Target (methyltransferase type 12 domain protein, *Alteromonas* sp.): MVHKVDFFQGDACNLKPHFSGYDLILAANLIDRLYSPAQFLKQVHERINPGGLLVIASPYTWLAEHTRREEWIGGFSKDGENYTTLDGLQDILGAHFDRVGAPRELPFVIRETRRKFQHSLSEVSVWRRR
Starting binder (90-residue minibinder): DNPIKILLILAIDAPGRVMVPIRIRSKKRIKSIVVVYRVEEDDDEVTLIIDLTINDKEATFRLRLRDGEERSLRAKVDEDIEVEIVAFRA

In silico complex, binder last:
């Protein structure tokens, strides 16, 4: 039986060191598709120049097929309160980033059929590396 | 004299886990970036067709990936803007 295939080279959780020195990293529709969002988020400051920006846009759609539940960074209860993905982002990124302004919502609508629409919201947060 | 470096990372819906870091280095201000992609599947191959527009300058990239492969392409979108697209399929 083949064990789980771990592809460390070339995925966003394990980008090679030369992926560094950026003034801007945009992670759109990415963090809820990673098997270890925290691993990506804890290391990303090393890839951004001081004063540079990290922009995260995501609908925060956590699915076990993409991310095991123990790897989710939000969308659960903590100490009797909702612990949102934005809370999780703040707790992880706050070590090396300051949030720039308030998060914004970006609605999008997908027309599937003439009478069926899907309406989703992405939250956009901007983080400046200290 | 201070090039701007931008990294876009895409997760693409295709067989396997396909991740596409797009590295952009520019000597001039970048006003807009538009990425449109489509996927063609044939047996154990995935072909990514990526249309990239930066400041109204267009480039199209075609990358073929079998399971476990990595491919990269470099191009100048114009004299001042260089792009490297890297695609990984797990």
């Amino acid at each position: 039986m083949v064990h789980k295939v771990d592809f460390f080279q070339g995925d966003a959780c394990n980008l090679k060191p030369h992926f560094s020195g950026y003034d801007l990293i945009l992670a759109a529709n990415l963090i809820d598709r990673l098997y270890s969002p925290a691993q990506f988020l804890k290391q990303v400051h090393e890839r951004i120049n001081p004063g540079g920006l990290l922009v995260i846009a995501s609908p925060y759609t956590w699915l076990a097929e993409h991310t095991r539940r123990e790897e989710w960074i939000g969308g659960f209860s903590k100490d009797g309160e909702n612990y949102t993905t934005l809370d999780g982002l703040q707790d992880i990124l706050g070590a090396h980033f300051d949030r720039v302004g308030a998060p914004r919502e970006l609605p999008f609508v997908i027309r599937e059929t003439r009478r069926k629409f899907q309406h989703s919201l992405s939250e956009v947060s901007v983080w400046r590396r200290r | 004299d201070n090039p701007i470096k931008i990294l876009l990372i895409l997760a693409i819906d295709a067989p396997g886990r396909v991740m596409v870091p797009i590295r952009i280095r520019s000597k001039k201000r970048i006003k807009s970036i538009v990425v449109v992609y489509r996927v063609e599947e044939d047996d154990d191959e995935v072909t990514l067709i990526i249309d990239l527009t930066i400041n109204d300058k267009e480039a199209t990239f075609r990358l073929r990936l079998r399971d476990g492969e990595e491919r990269s392409l470099r191009a100048k979108v114009d004299e001042d803007i260089e792009v490297e697209i890297v695609a990984f399929r797990a």

The target is annotated as a methyltransferase domain, a family that typically transfers methyl groups from S-adenosylmethionine. The site centers on the target strand Leu24 to Ala28, a greasy stretch flanked by Phe19, Tyr22, Leu30 and Phe40, with charge nearby at Asp23 and Arg33. In the starting model, the binder's first strand ran alongside it. Binder Lys5, Leu7 and Ile9 shared backbone hydrogen bonds with the target strand, while Ile6 and Leu8 lay against target Leu24 and Leu26. Binder Asp13 formed a salt bridge with target Arg33, and Phe88, on the last strand, rested on target Gln9 and Gly10.

Nothing here was measured in a lab: the structures are modelled, and each effect was called from how a structure prediction model scored the interface. Every variant was built on the best design so far.

## Variant 1: I4S and L73A

The I4S, L73A variant was predicted to bind the target worse than the starting design, which therefore stayed the best design so far. Ile4, at the start of the binder's first strand, only brushed target Asp23, and Ser4 did the same. Leu73, on strand 6, had no steady target contact before or after its change to alanine. The contacts do not explain the loss.

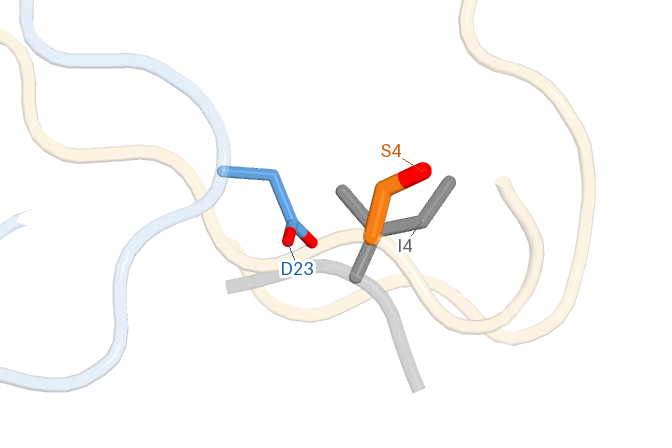
I4S beside target Asp23, with the old side chain in gray, the new one in orange and the target residue in blue. Only one of the repeated predictions is pictured each time, with dashes for its possible hydrogen bonds; some don't hold up in repeat predictions, and the text doesn't count them.

## Variant 2: L8I and K27Q

The predicted outcome of L8I with K27Q for engagement of the target was a large improvement, and both edits were carried forward. Residue 8 sits mid-strand, and isoleucine kept leucine's contact with target Leu26. Position 27, in a loop, touched nothing steadily as lysine or glutamine. Isoleucine's branched shape often suits a strand, which may have helped, but the two edits were not separated.

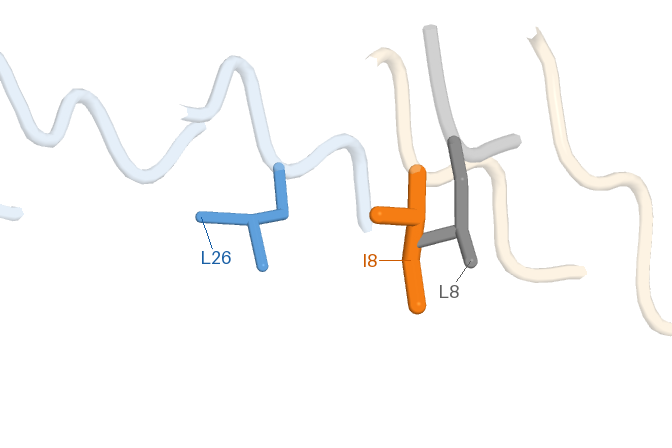
L8I beside target Leu26.

## Variant 3: I9A and P21E

The modelled affinity conferred by I9A with P21E trailed that of the best design so far, which was kept. Ile9 had lain against target Leu30 and Phe40; Ala9 lost both contacts but kept its backbone bonds to target Leu26 and Ala28. In the nearby loop, Glu21 lost proline's contact with target Phe19. The binder also settled into a different pose. Less greasy surface at both positions probably contributed.

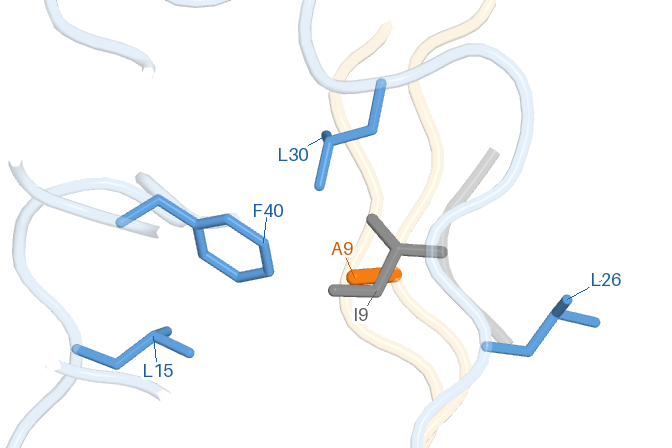
I9A near target Leu15, Leu26, Leu30 and Phe40.

## Variant 4: I4G and P21E

Seemingly, the I4G, P21E variant's predicted affinity for the target was far lower than that of the best design so far, which remained in place. Ile4 had rested on target Asp23, whereas Gly4, with no side chain, scarcely reached it. Glu21 again gave up proline's contact with target Phe19, and the pose changed. The lost contacts may have mattered, but the paired edits leave their shares unknown.

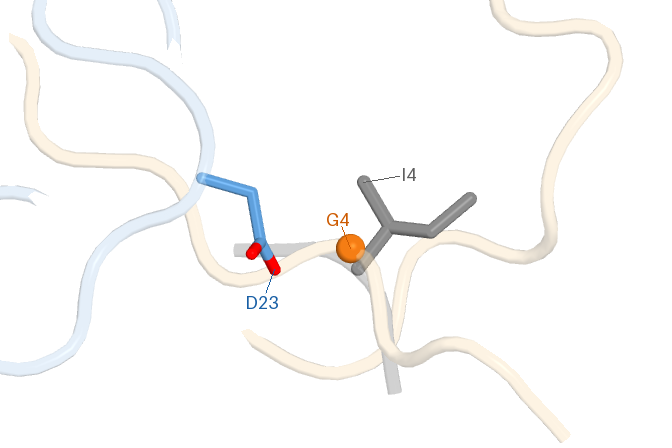
I4G beside target Asp23.

## Variant 5: I6V and I9F

Record for I6V with I9F. Predicted outcome: no real change in affinity, and neither edit was carried forward. Val6 kept isoleucine's contact with target Leu24. Phe9 exchanged target Phe40 for Ala12, Leu15 and Ile25, while holding Leu30 and the backbone bonds to Leu26 and Ala28. Elsewhere, binder Arg23 lost its hydrogen bond to target Tyr22. Both new side chains were still greasy, which may be why the site tolerated them together.

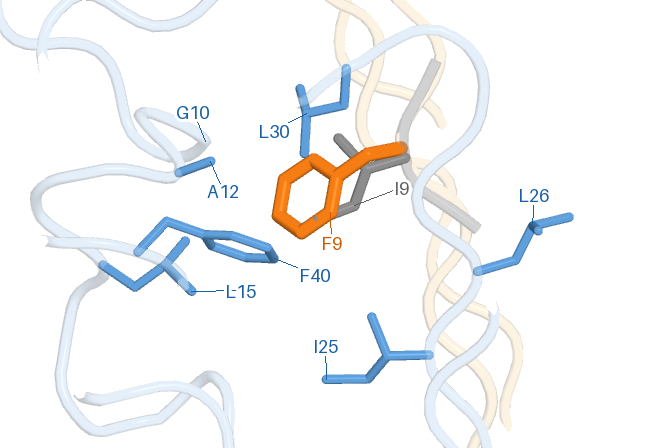
I9F near target Gly10, Ala12, Leu15, Ile25, Leu26, Leu30 and Phe40.

## Variant 6: I6Y and I8E

Relative to the best design so far, I6Y with I8E made the binder a far poorer predicted binder of the target, and the earlier design was retained. Ile6 and Ile8 had covered target Leu24 and Leu26. Tyr6 and Glu8 made no steady target contact, and the binder took a different pose. A charged glutamate is a poor match for greasy Leu26, a likely part of the problem.

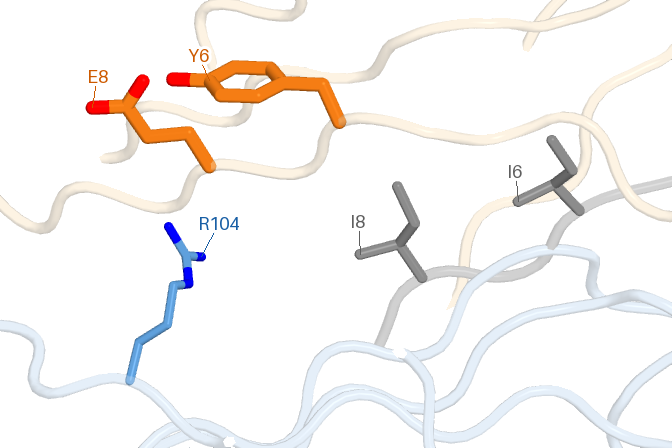
I6Y and I8E near target Arg104, with the old binder laid onto the new pose.

## Variant 7: I4V and E41D

The I4V, E41D variant was predicted to bind the target worse, so the best design so far did not change. Val4 still rested on target Asp23, as isoleucine had. Position 41, on strand 3, had no steady target contact as glutamate or aspartate. The pose nevertheless differed, and the contacts at the edited positions give no reason for it.

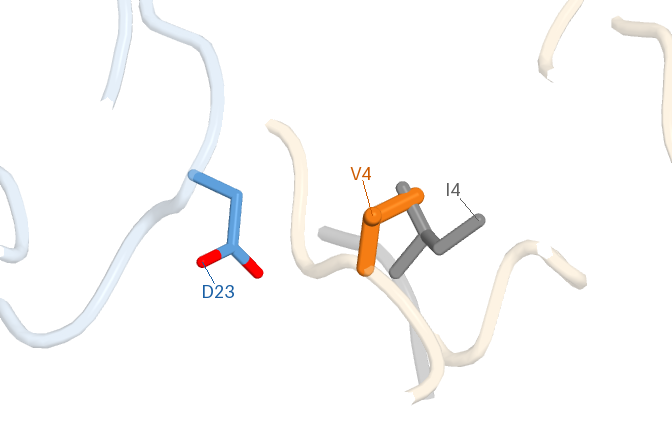
I4V beside target Asp23.

## Variant 8: I33F and F88H

The predicted outcome of I33F with F88H for engagement of the target was an improvement, and both edits were carried forward. Ile33, on strand 3, had made no steady target contact; Phe33 lay across target Leu24 and Leu26. On the last strand, Phe88 had rested on target Gly10, while His88 only grazed Asp6 and Phe7. Binder Ala11 gained backbone bonds to target Ala28 and Asn29, though Arg23 lost its bond to Tyr22. The new greasy contact at Phe33 plausibly helped.

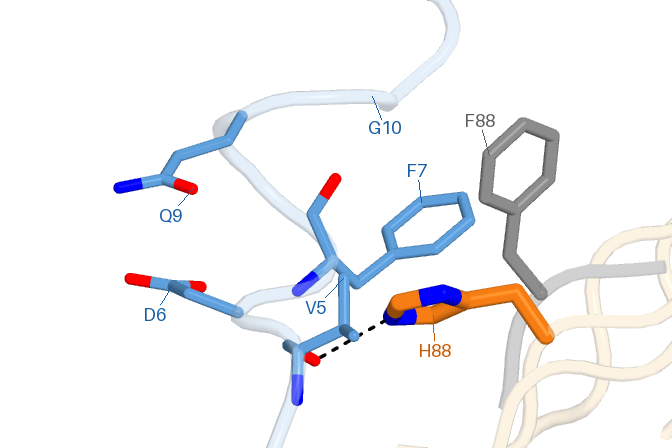
F88H near target Val5, Asp6, Phe7, Gln9 and Gly10.

## Variant 9: D13E and H88P

The modelled affinity conferred by D13E with H88P trailed far behind that of the best design so far, which was kept. Glu13 retained aspartate's salt bridge with target Arg33, and Pro88 made only glancing contact with target Gln9 and Gly10. The pose shifted: binder Arg17 reached target Arg33 and His66, but Ala11 lost its backbone bonds to Ala28 and Asn29. Those losses may have contributed, since keeping the charge was evidently not enough.

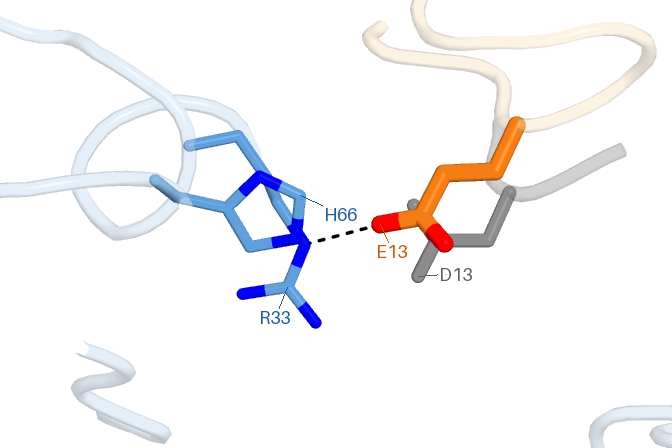
D13E near target Arg33 and His66.

## Variant 10: I8T and E69Q

Seemingly, the I8T, E69Q variant's predicted affinity for the target was far lower than that of the best design so far, and neither edit was kept. Thr8 still touched target Leu26 and added a side-chain hydrogen bond to its backbone. Residue 69, on strand 6, had no steady target contact in either form. The pose shifted, and binder Ile9 and Ala11 lost backbone bonds to target Ala28. Threonine's polarity may suit this greasy spot less well than isoleucine.

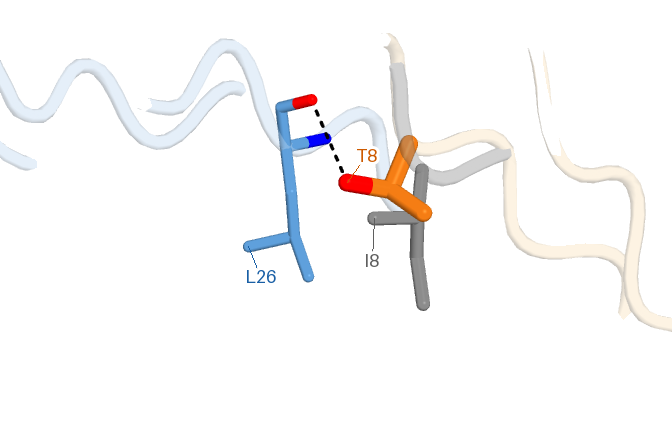
I8T beside target Leu26.

## Variant 11: E41K and E70K

Record for E41K with E70K. Predicted outcome: a large loss of affinity, leaving the best design so far unchanged. Glu41 had just touched target Arg114, and Lys41 made no steady contact. Residue 70, on strand 6, had none before or after. The pose shifted and binder Asp13 lost its salt bridge with target Arg33. Placing a positive charge near Arg114 probably did not help, but this cannot be separated from E70K.

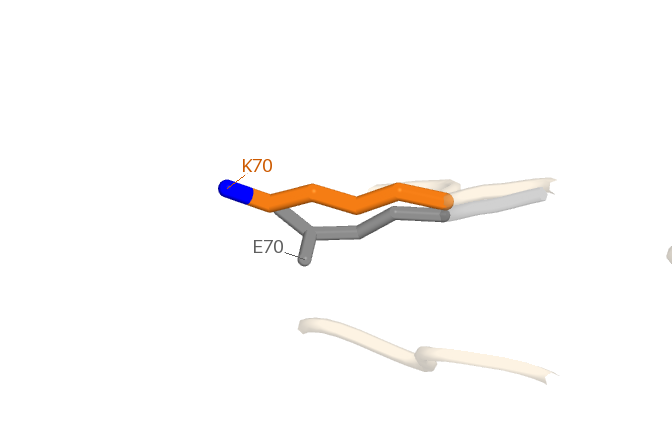
E70K, with the old binder laid onto the new pose and no target residue close enough to be drawn.

## Variant 12: L10I and M19P

Relative to the best design so far, L10I with M19P made the binder a better predicted binder of the target, and both edits were carried forward. Ile10, like leucine before it, only skimmed target Ala28. In the loop, Pro19 gave up methionine's contact with target Leu30. The pose shifted, however: binder Asp13 gained a hydrogen bond to target Asn29, Arg17 met Phe108 and Val20 met Leu106, while Arg23 left Phe19. Proline's rigidity may have favored this loop arrangement.

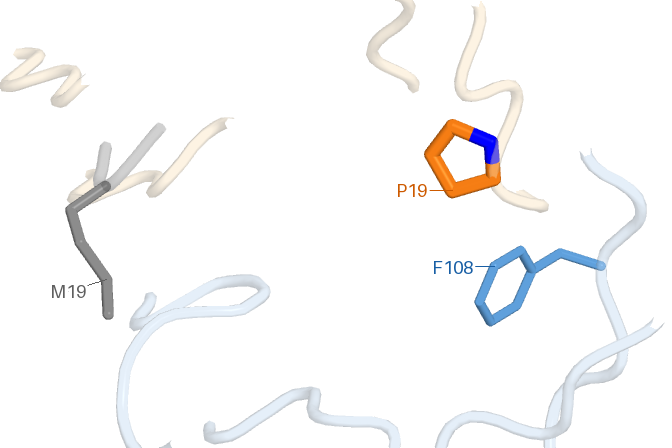
M19P near target Phe108, with the old binder laid onto the new pose.

## Variant 13: I6W and L7A

The I6W, L7A variant was predicted to bind the target far worse, and the best design so far stood. Trp6 still covered target Leu24. Leu7 had filled a pocket of target Phe19, Tyr22 and Ile25, but Ala7 reached only Tyr22, though its backbone bonds survived. Binder Arg29 also lost its salt bridge with target Asp23. The smaller side chain at position 7 probably left greasy surface uncovered, though tryptophan's share is unknown.

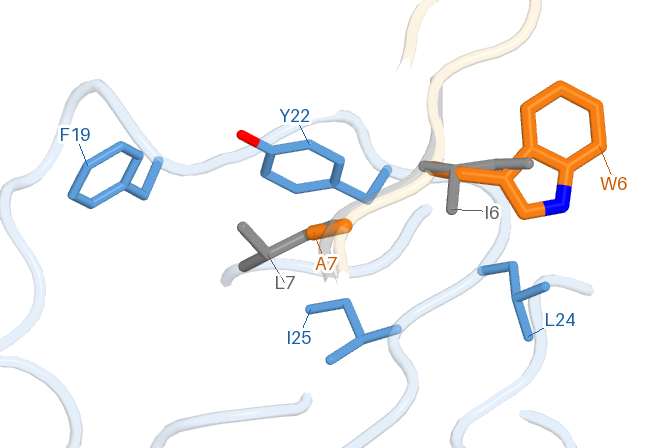
L7A and I6W near target Phe19, Tyr22, Leu24 and Ile25.

## Variant 14: L7N and G68A

The predicted outcome of L7N with G68A for engagement of the target was a large loss, and neither edit was adopted. Asn7 kept target Tyr22 and the backbone bonds to Leu24 and Leu26, but lost leucine's contacts with Phe19 and Ile25. Residue 68, on strand 6, merely brushed the target in both forms. The pose shifted, and binder Asp13 lost its bond to target Asn29. Polar asparagine was probably a poor replacement among greasy neighbors.

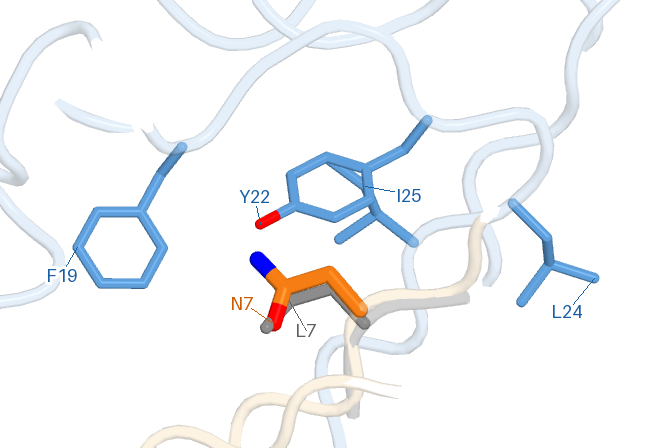
L7N near target Phe19, Tyr22, Leu24 and Ile25.

## Variant 15: A11I and F33I

The modelled affinity conferred by A11I with F33I trailed far behind that of the best design so far, which was retained. Ile11 still met target Leu30 and Arg33, but lost alanine's backbone bonds to Ala28 and Asn29. Ile33 left target Leu24 and Leu26 for Val2 and Val5, pairing with the backbone of Lys4 and Asp6 in a different pose. The bulkier residue 11 may have fitted poorly, but F33I could equally have contributed.

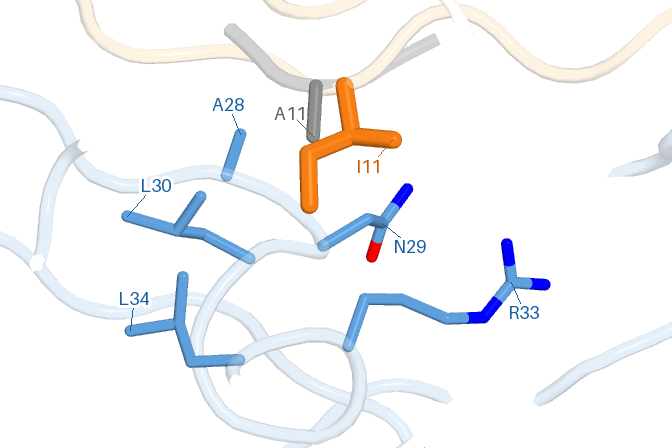
A11I near target Ala28, Asn29, Leu30, Arg33 and Leu34.

## Variant 16: A11S and A90V

Seemingly, the A11S, A90V variant's predicted affinity for the target was about the same as that of the best design so far, and the edits were not carried forward. Ser11 preserved every contact alanine had made: the backbone bonds to target Ala28 and Asn29, and the touch on Leu30 and Arg33. At the binder's tail, Val90 rested more firmly on target His66. Serine is nearly as small as alanine, which may explain the tolerance.

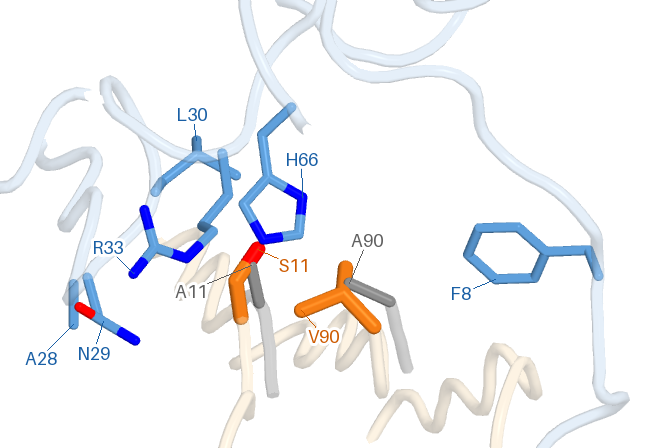
A11S and A90V near target Phe8, Ala28, Asn29, Leu30, Arg33 and His66.

## Variant 17: I6P and D13Y

Record for I6P with D13Y. Predicted outcome: a large loss of affinity, so the best design so far remained. Ile6 had covered target Leu24, while Asp13 had bonded to Asn29 and formed a salt bridge with Arg33. The model could not place the new binder reliably, so no new contacts can be read. Proline commonly disrupts strands, and tyrosine lacks aspartate's negative charge; either could have contributed.

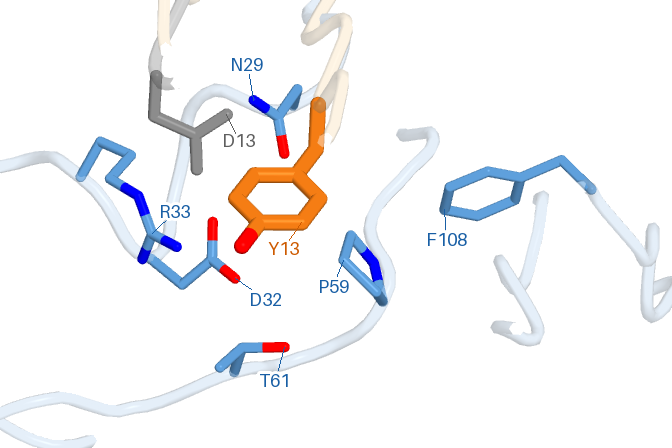
D13Y near target Asn29, Asp32, Arg33, Pro59, Thr61 and Phe108, with the variant laid onto the earlier design's pose.

## Variant 18: L7F and Y37V

Relative to the best design so far, L7F with Y37V made the binder an equivalent predicted binder of the target, and neither edit was carried forward. Phe7 kept leucine's contacts with target Phe19, Tyr22 and Ile25, along with the backbone bonds. On strand 3, Val37 lost tyrosine's contact with target Ala28, though binder Ile10 now reached that residue. Phenylalanine is also large and greasy, which probably suited the pocket.

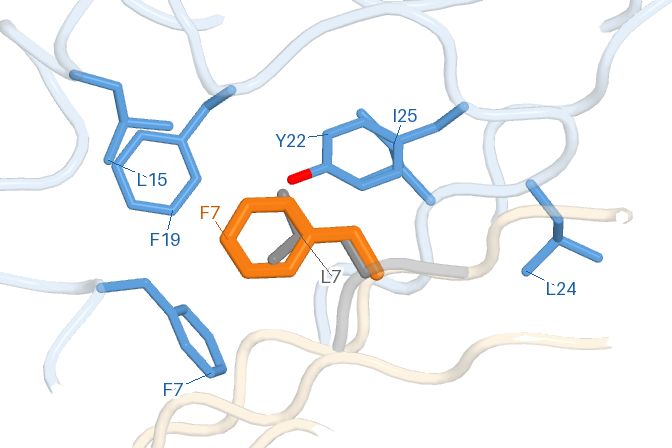
L7F near target Phe7, Leu15, Phe19, Tyr22, Leu24 and Ile25.

## Variant 19: I24V and E70M

The I24V, E70M variant was predicted to bind the target about as well, so the best design so far was left as it was. Val24, on strand 2, kept isoleucine's contact with target Val55 and added Val126. Glu70 had skimmed target Gly10 and Asp11; Met70 lay against Phe8 and paired with its backbone. Against these gains, binder Lys5 lost its backbone pairing with target Leu24. The gains and loss may have offset one another.

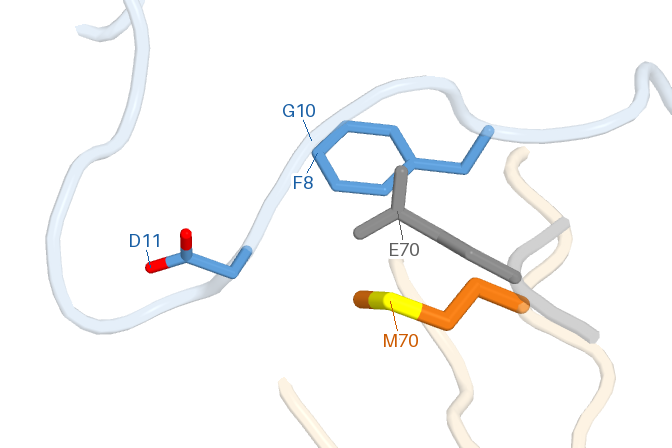
E70M near target Phe8, Gly10 and Asp11.

## The final design

The best design overall was the one reached with L10I and M19P, which also carried L8I, K27Q, I33F and F88H. It was predicted to bind far better than the starting design, with a confidently modelled interface.

Final binder: DNPIKILIIIAIDAPGRVPVPIRIRSQKRIKSFVVVYRVEEDDDEVTLIIDLTINDKEATFRLRLRDGEERSLRAKVDEDIEVEIVAHRA

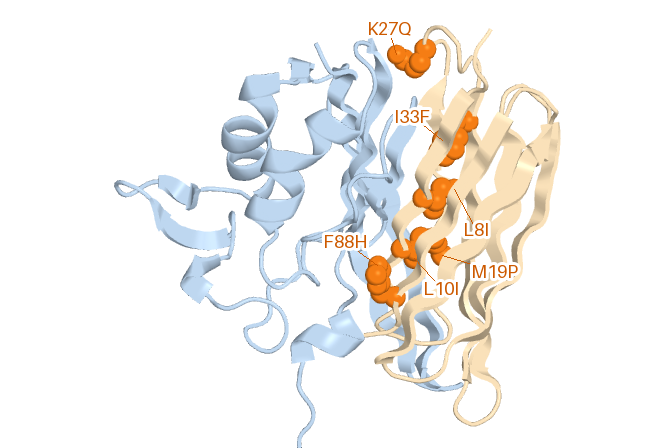
The whole final complex, with the target in pale blue, the binder in pale orange and the side chains that differ from the start as orange spheres.

## What this target wants from a binder

The predictions favor a first binder strand that pairs with target Leu24 to Ala28 and presents greasy side chains. Position 7 wants a large one, leucine or phenylalanine, against target Phe19, Tyr22 and Ile25; alanine and asparagine accompanied large losses. Position 8 favors isoleucine over threonine or glutamate beside Leu26. Position 6 tolerated valine, while variants with tyrosine, tryptophan or proline fared far worse. Position 9 accepted phenylalanine, and its alanine variant lost ground. All these edits came in pairs, so the lessons are likely rather than proven.

Position 11 seems to want something small, alanine or serine, with its backbone bonded to target Ala28 and Asn29. Position 13 is best left as aspartate, facing Arg33 and Asn29; even glutamate came with a large loss, though alongside H88P. Phenylalanine at 33 is favored over isoleucine for covering Leu24 and Leu26, again from paired edits. Proline at 19 accompanied a gain without touching the target itself.

The predictions advise against polar or charged side chains facing Leu24 to Leu26, and against proline within the pairing strand. Ile4 is safest unchanged, although its contact with Asp23 does not explain why valine also lost ground. Lysines at 41 and 70 together did badly, whereas methionine at 70 was tolerated. Binder Lys28 still sits near target Arg128, a clash of like charges that no variant tested.